The target, molybdenum cofactor guanylyltransferase from Opacimonas viscosa: MMHITGVVLAGGKSQRMGQNKAYLQRFDQSMLDFTVALLTATGIDRVVINTNQPHPLHYQRIADIHPDCGPLAGIHAAMHTYIGQTDALLCMPIDMPCMQVQWLQNLLNQGKRTRRFVHVANHPLPLFVPCTDSIFMDLTERVTSAQGLGVQQFVQAHGADLITLDVDDAWTNTNTPDQWERALEKISG

The starting minibinder, 63 residues long: SEKEEKIFKITLKYAQVSSIIGKFIEEFYEKGLLTEEEFEYFIDQLNKAHELFAKLVKVALAQ

Predicted structure:
Amino acid sequence: MMHITGVVLAGGKSQRMGQNKAYLQRFDQSMLDFTVALLTATGIDRVVINTNQPHPLHYQRIADIHPDCGPLAGIHAAMHTYIGQTDALLCMPIDMPCMQVQWLQNLLNQGKRTRRFVHVANHPLPLFVPCTDSIFMDLTERVTSAQGLGVQQFVQAHGADLITLDVDDAWTNTNTPDQWERALEKISG
Amino acid sequence: SEKEEKIFKITLKYAQVSSIIGKFIEEFYEKGLLTEEEFEYFIDQLNKAHELFAKLVKVALAQ
């Protein structure tokens, strides 16, 4: 049985939104709480928050070891912390208010079966990341050299199972207040 | 599935309650009503409660 660690990618700049995305409200709850609940509801028992912010204090937080390396910085920091304790990561951004547990379970089930990277075609996040020595060494080299820092570029170097979905709304990212409002309108009805 | 939806709804309620408790602990600390050591203790207990809840979810999923 594989052990999987859930990683909420809550770092990065939120200048387009005017505030930290982790504190944006999805109806009556923060996107951080929503995202943690999604990961927890898949049966993942270790969920950690990748952020360089000192808050929120009530979740397990992991700061980037090599800042300014985009999402790979967070994935690397989580893998560095938990390699030898976890077999894979499920890395989830916080800007997907339409995400559903079923789709995260589909990613997990595929990754457990094949032990390969898994993501939806054209959406490099959420990402199932195997925690092997070779993947960790490659990831470490990228963040220490600041070279090859694209998530798709990293995934392509190792190969991935691609899932094709006919459900665009679940994978909607929100980067601006207008995109956020449109996403909330879609899930409200 | 219907089972997965039920589990998610319960999990979301837990996350809301846990977050509210966490914010109360933070407020006590910010107002100088807890030492740093006391604050860390209560945050650690909240994290342990989350680990216990995640085990409950695993049991429910295995049905």
């Amino acid at each position: 049985m594989m052990h999987i660690t859930g990683v909420v990618l809550a770092g990065g700049k939120s200048q387009r939104m005017g505030q930290n995305k982790a504190y944006l409200q999805r109806f009556d709850q923060s996107m951080l709480d929503f995202t943690v609940a999604l990961l927890t509801a898949t049966g993942i028992d270790r969920v950690v928050i990748n952020t360089n912010q000192p808050h929120p204090l009530h979740y397990q937080r992991i700061a980037d070891i090599h800042p300014d390396c985009g999402p790979l910085a967070g994935i690397h920091a989580a893998m560095h912390t938990y390699i030898g304790q976890t077999d894979a990561l499920l890395c989830m951004p916080i800007d997907m208010p339409c995400m559903q547990v079923q789709w995260l379970q589909n990613l997990l089930n595929q990754g457990k079966r094949t032990r390969r990277f898994v993501h939806v075609a054209n959406h490099p996040l959420p990402l199932f990341v195997p925690c092997t020595d070779s993947i960790f060494m490659d990831l470490t080299e990228r963040v220490t050299s600041a070279q090859g820092l694209g998530v798709q570029q990293f995934v392509q170097a190792h190969g991935a199972d691609l899932i094709t979905l006919d459900v665009d709304d679940a994978w909607t990212n929100t980067n601006t207040p207008d995109q956020w409002e449109r996403a909330l309108e879609k899930i409200s009805g | 599935s219907e089972k997965e939806e039920k589990i998610f709804k319960i999990t979301l309620k837990y996350a809301q309650v846990s977050s509210i408790i966490g914010k109360f602990i933070e407020e006590f600390y910010e107002k100088g009503l807890l030492t740093e050591e006391e604050f860390e203790y209560f945050i650690d207990q909240l994290n342990k409660a989350h680990e216990l809840f995640a085990k409950l979810v695993k049991v429910a999923l295995a049905q």

The site centers on the target's helical stretch from Gln29 to Thr42, with Val101, Gln102 and Gln105 nearby and loops carrying Asp45 and His55 through Gln60. The binder meets it with two helices. Structures and outcomes alike are computed, so every verdict on binding is a prediction, never a measurement. Each trial modifies the incumbent, the best design so far.

Problem: Is the predicted effect of Thr11Glu/Lys58Asn on affinity positive, negative, or null?

Solution: Strongly negative. Binder Thr11 sits against target Ala37, Thr40 and Ala41, while binder Lys58 forms a salt bridge with target Asp45. The variant cannot be placed reliably. Burying a charge or losing the bridge could be responsible.

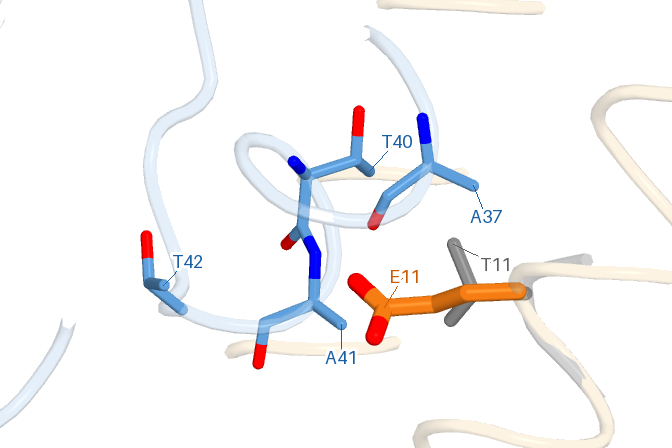
Thr11Glu laid onto the earlier pose near target Ala37, Thr40, Ala41 and Thr42, with the old side chain gray, the new orange and target residues blue. The close-ups each come from a single predicted structure, whose polar contacts are dashed; only those that persist from model to model count as bonds in the text.

Problem: Is modelled binding worse or better with Phe39Tyr?

Solution: Neither. Both rings rest on target Leu57 from the second helix, and the added hydroxyl finds no target partner.

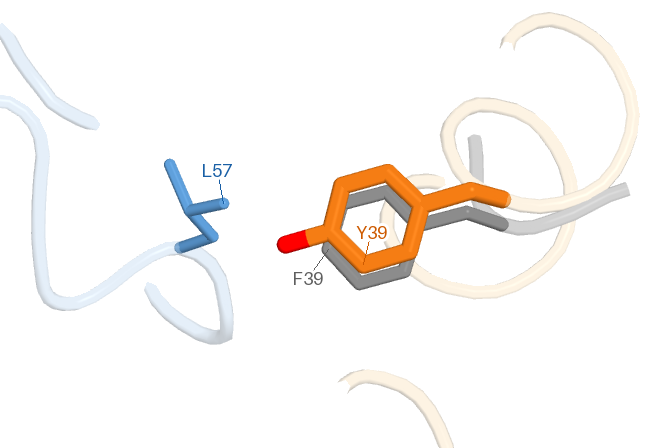
Phe39Tyr beside target Leu57.

Problem: Consider Glu4Leu. Does it raise, lower, or preserve predicted binding?

Solution: It raises it. Early in the first helix, glutamate only grazes target Gln105, whereas leucine lies against target Gln102. Trading a charge for nonpolar contact probably helps, and binder Thr11 also gains a hydrogen bond to target Ala37's backbone. This variant becomes the incumbent.

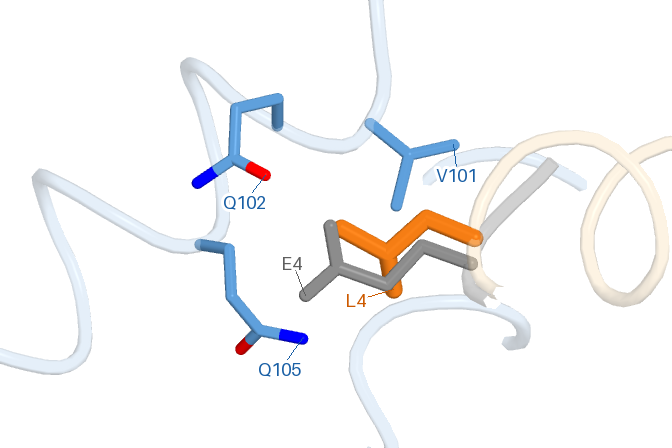
Glu4Leu with target Val101, Gln102 and Gln105.

Problem: Predict the consequence of Asn47Thr/Lys58Tyr for target engagement.

Solution: Probably weaker engagement. Binder position 47 loses its faint touch on target His58. Tyrosine gives up lysine's contacts with target Gly43 and Asp45, salt bridge included, and merely brushes target Met1. The lost bridge is a plausible cause, but neither replacement is tested alone.

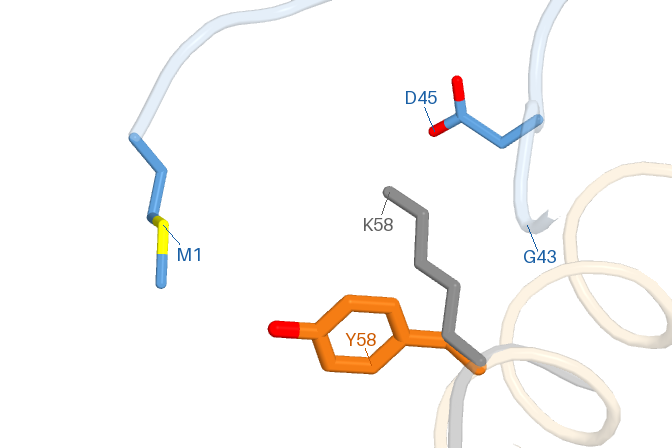
Lys58Tyr with target Met1, Gly43 and Asp45.

Problem: Suppose Ile7Pro were present. Would the design be expected to bind more poorly?

Solution: Yes. Isoleucine leans on target Ala41, which proline hardly reaches. Proline also lacks the amide hydrogen that a helix uses for bonding, so it may distort the first helix.

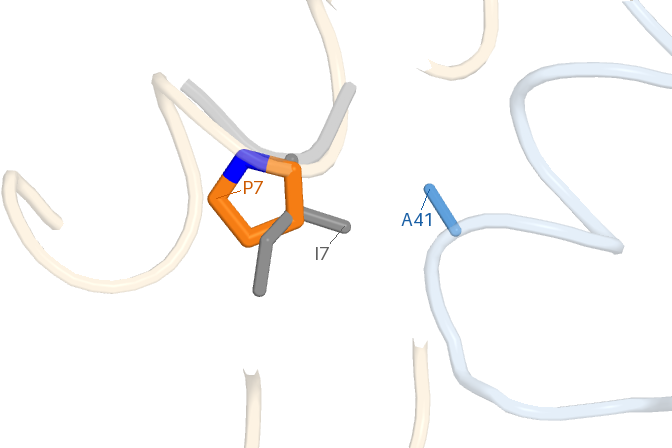
Ile7Pro beside target Ala41.

Problem: Does Phe8Ile/Thr11Val leave predicted binding better or worse than the incumbent's?

Solution: Far worse, with no trustworthy bound structure. Binder Phe8 nestles among target Phe34, Ala37, Leu38, Ala41 and Val101, a hydrophobic patch that isoleucine may be too small to fill. Valine lacks the hydroxyl of binder Thr11, which bonds to target Ala37's backbone. The two effects cannot be separated.

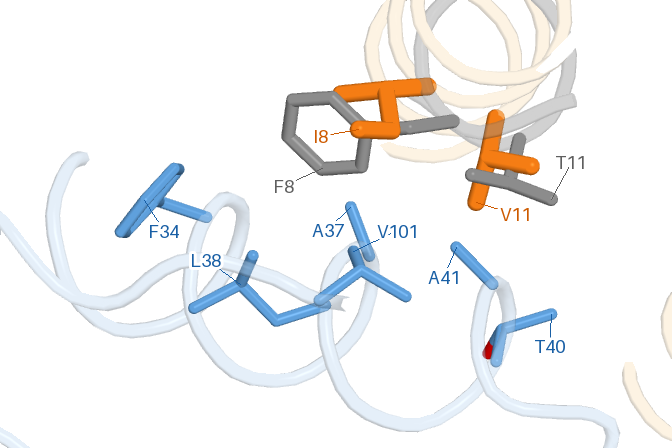
Phe8Ile/Thr11Val with target Phe34, Ala37, Leu38, Thr40, Ala41 and Val101.

Problem: Is the computed effect of Glu26Ser on affinity positive, negative, or null?

Solution: Null. Glutamate hydrogen-bonds to target His58 and the backbone of target Leu57, while serine scarcely reaches that loop. A new bond from binder Ser19 to target His58 may compensate.

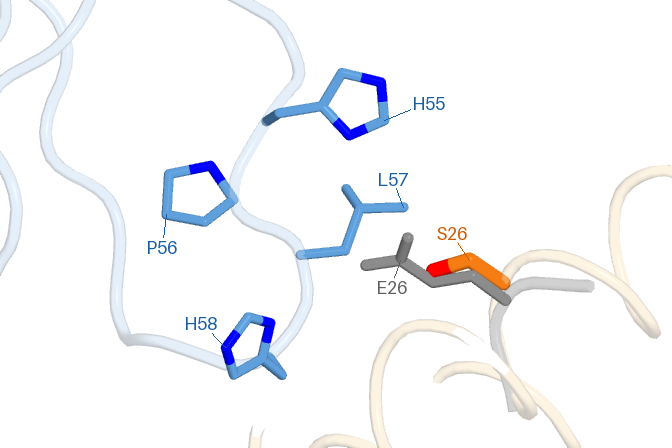
Glu26Ser near target His55, Pro56, Leu57 and His58.

Problem: Is predicted binding worse or better with Ser18Val?

Solution: About unchanged. Either side chain only skims target His58, so this first-helix position seems peripheral.

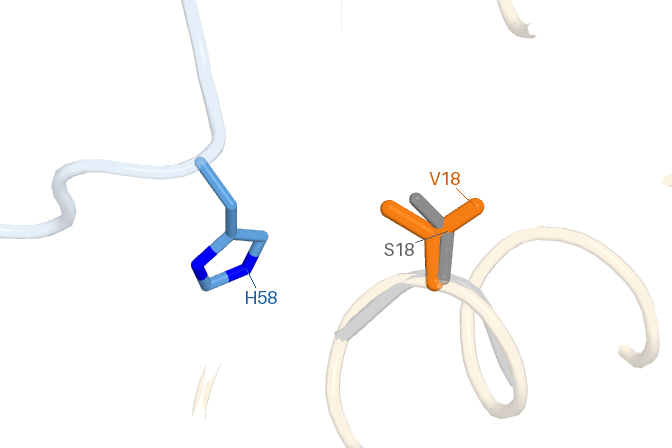
Ser18Val beside target His58.

Problem: Consider Ser19Thr. Does it raise, lower, or preserve modelled binding?

Solution: It raises it. Threonine keeps serine's hydrogen bond to target Asp33 and adds both a hydrogen bond and packing with target His58. Its methyl group may help seat the hydroxyl between these polar partners. The replacement joins Leu4 in the incumbent.

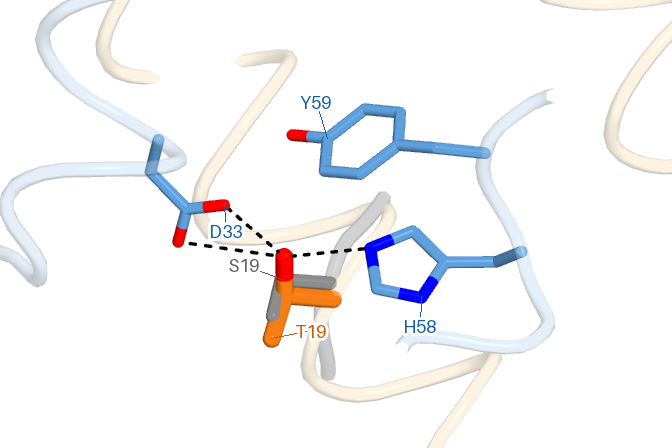
Ser19Thr with target Asp33, His58 and Tyr59.

Problem: What does Thr19Tyr do to predicted target engagement?

Solution: It probably weakens it. Tyrosine still contacts target His58 but loses the hydrogen bonds to it and to target Asp33, despite gains elsewhere. Its hydroxyl likely sits too far from the backbone to serve them.

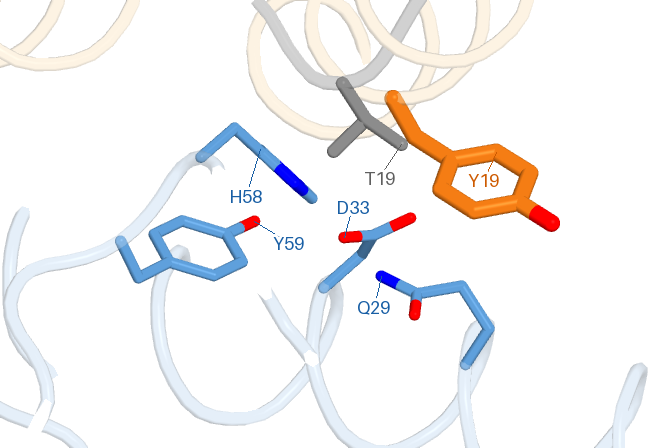
Thr19Tyr with target Gln29, Asp33, His58 and Tyr59.

Problem: Suppose Thr11Ser were present. Would predicted binding be poorer?

Solution: No, about as good as before. Serine stays against target Ala37 but gives up the bond to its backbone and the packing on target Thr40 and Ala41. Those contacts appear dispensable when the residue stays small and neutral.

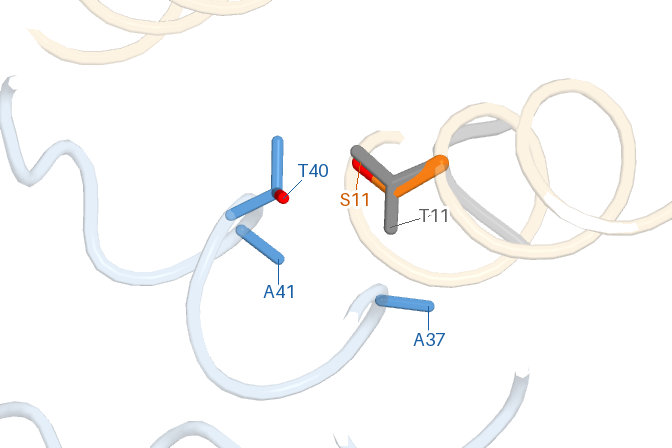
Thr11Ser with target Ala37, Thr40 and Ala41.

Problem: Tell me whether Ala15Tyr leaves modelled binding better or worse than the incumbent's.

Solution: Better. Alanine, midway along the first helix, touches target Asp33. Tyrosine instead spreads across target Val36, Ala37, Thr40 and Tyr59 and hydrogen-bonds to Thr40. The ring seems to fill vacant space, outweighing some contacts lost by binder Thr11 and Leu12. Tyr15 is carried forward.

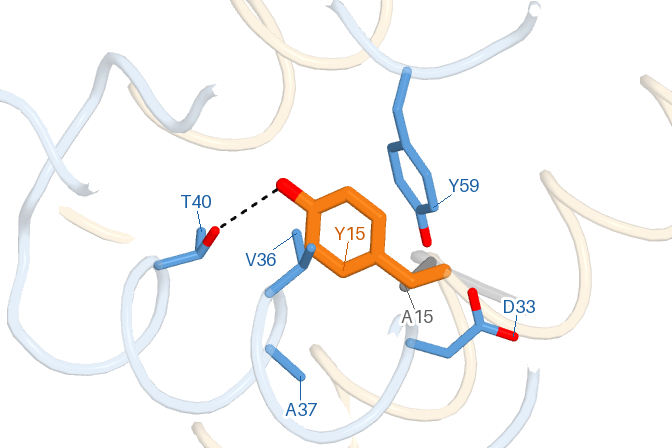
Ala15Tyr with target Asp33, Val36, Ala37, Thr40 and Tyr59.

Problem: Is the predicted effect of Leu46Lys on affinity positive, negative, or null?

Solution: Strongly negative. Both residues lie against target His58, but with lysine, binder Thr19 and His50 lose their hydrogen bonds to that histidine, and binder Ile43 leaves target Leu57. A charge here may unsettle the second helix's fit against the loop.

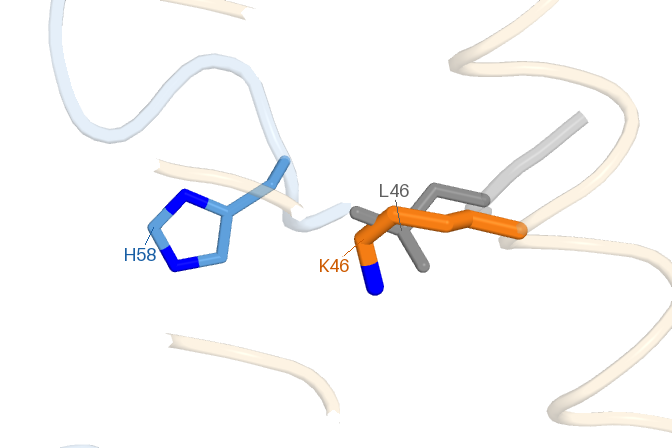
Leu46Lys beside target His58.

Problem: Is computed binding worse or better with Leu12Phe?

Solution: Neither. Phenylalanine retains leucine's contacts with target Phe34, Ala37 and Ile187, and also reaches target Asp33, Trp180 and Leu184. The contacts do not explain why this broader coverage earns nothing.

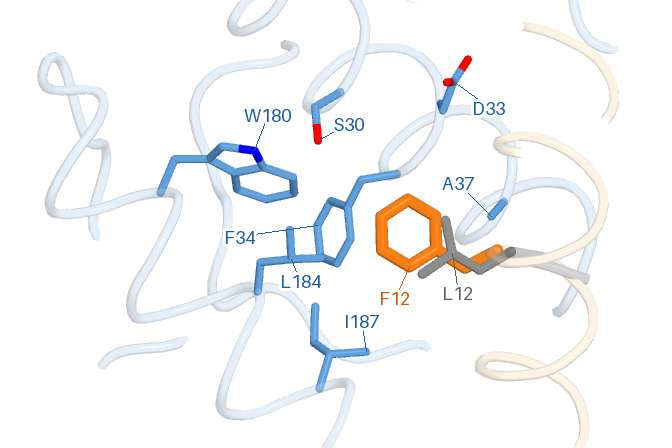
Leu12Phe with target Ser30, Asp33, Phe34, Ala37, Trp180, Leu184 and Ile187.

Problem: Consider Val57Thr. Does it raise, lower, or preserve predicted binding?

Solution: It lowers it. Late in the second helix, valine presses on target Thr40. Threonine swaps a methyl for a hydroxyl and only grazes target Thr40 and Ala41.

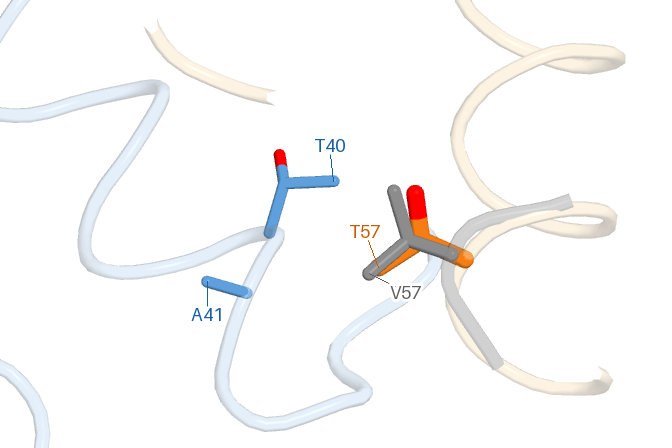
Val57Thr with target Thr40 and Ala41.

Problem: Predict the consequence of Val57Ser for target engagement.

Solution: Probably no change. Serine also trades valine's packing for faint contact with target Thr40 and Ala41. Lost packing or added polarity alone therefore cannot account for threonine's result, and the contacts leave the difference unexplained.

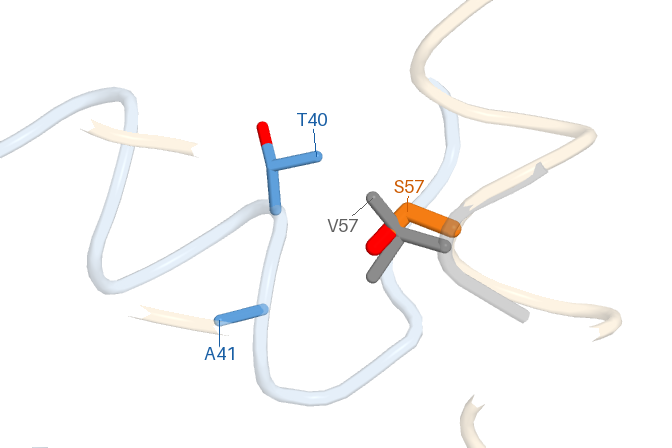
Val57Ser with target Thr40 and Ala41.

Problem: Suppose Lys23Glu/Asn47Gln were present. Would the design be expected to bind more poorly?

Solution: No, better. Binder Glu23 lightly touches target Gln29, where lysine had no lasting target contact. Glutamine, longer than asparagine, stays against target His58 and adds a hydrogen bond to target Leu57's backbone. That reach may help, though neither replacement can be credited alone. Both enter the incumbent.

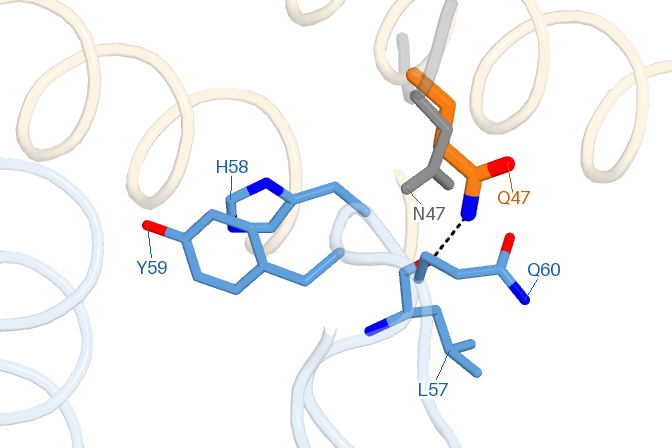
Asn47Gln with target Leu57, His58, Tyr59 and Gln60.

Problem: Does Leu4Ile leave predicted binding better or worse than the incumbent's?

Solution: About equal. Leucine by now touches target Val101, Gln102 and Gln105, and isoleucine keeps only Val101. A nonpolar side chain here seems to matter more than its exact shape.

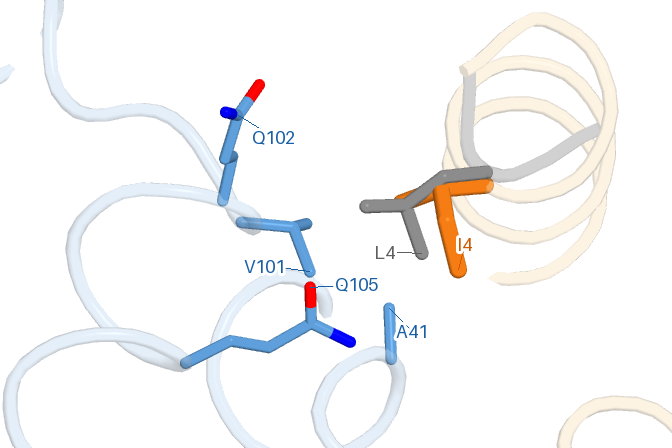
Leu4Ile with target Ala41, Val101, Gln102 and Gln105.

The best design overall carries Glu4Leu/Ala15Tyr/Ser19Thr/Lys23Glu/Asn47Gln. It is predicted to bind far better than the starting design, with a confidently modelled interface.

Its sequence: SEKLEKIFKITLKYYQVSTIIGEFIEEFYEKGLLTEEEFEYFIDQLQKAHELFAKLVKVALAQ

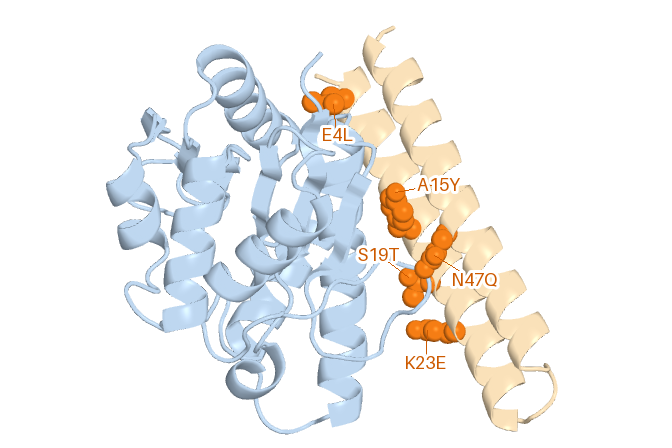
The final complex, with the target pale blue, the binder pale orange and side chains that differ from the start as orange spheres.

Against this target, the predictions favor a first helix with a nonpolar residue at binder position 4, near target Val101, and tyrosine at 15, covering target Val36, Ala37, Thr40 and Tyr59. Binder Phe8 fills the hydrophobic patch and seems worth keeping, though it is never replaced alone. Position 11 accepts threonine or serine, and 12 leucine or phenylalanine. Position 19 prefers threonine, whose hydroxyl reaches target Gln29, Asp33 and His58 in the final model.

On the second helix, they favor leucine at binder position 46 against target His58, and glutamine at 47 bonding to target Leu57's backbone, a replacement tested only alongside binder Glu23. Binder Phe39 and Ile43 cover target Leu57, and binder His50 bonds to target His58. Keeping binder Lys58 paired with target Asp45 looks prudent, though the evidence comes from double replacements. Positions 18, 26 and 39 tolerate the changes tried.

The predictions argue against proline at binder position 7, tyrosine at 19, lysine at 46 and threonine at 57, and against the pairs Thr11Glu/Lys58Asn, Phe8Ile/Thr11Val and Asn47Thr/Lys58Tyr.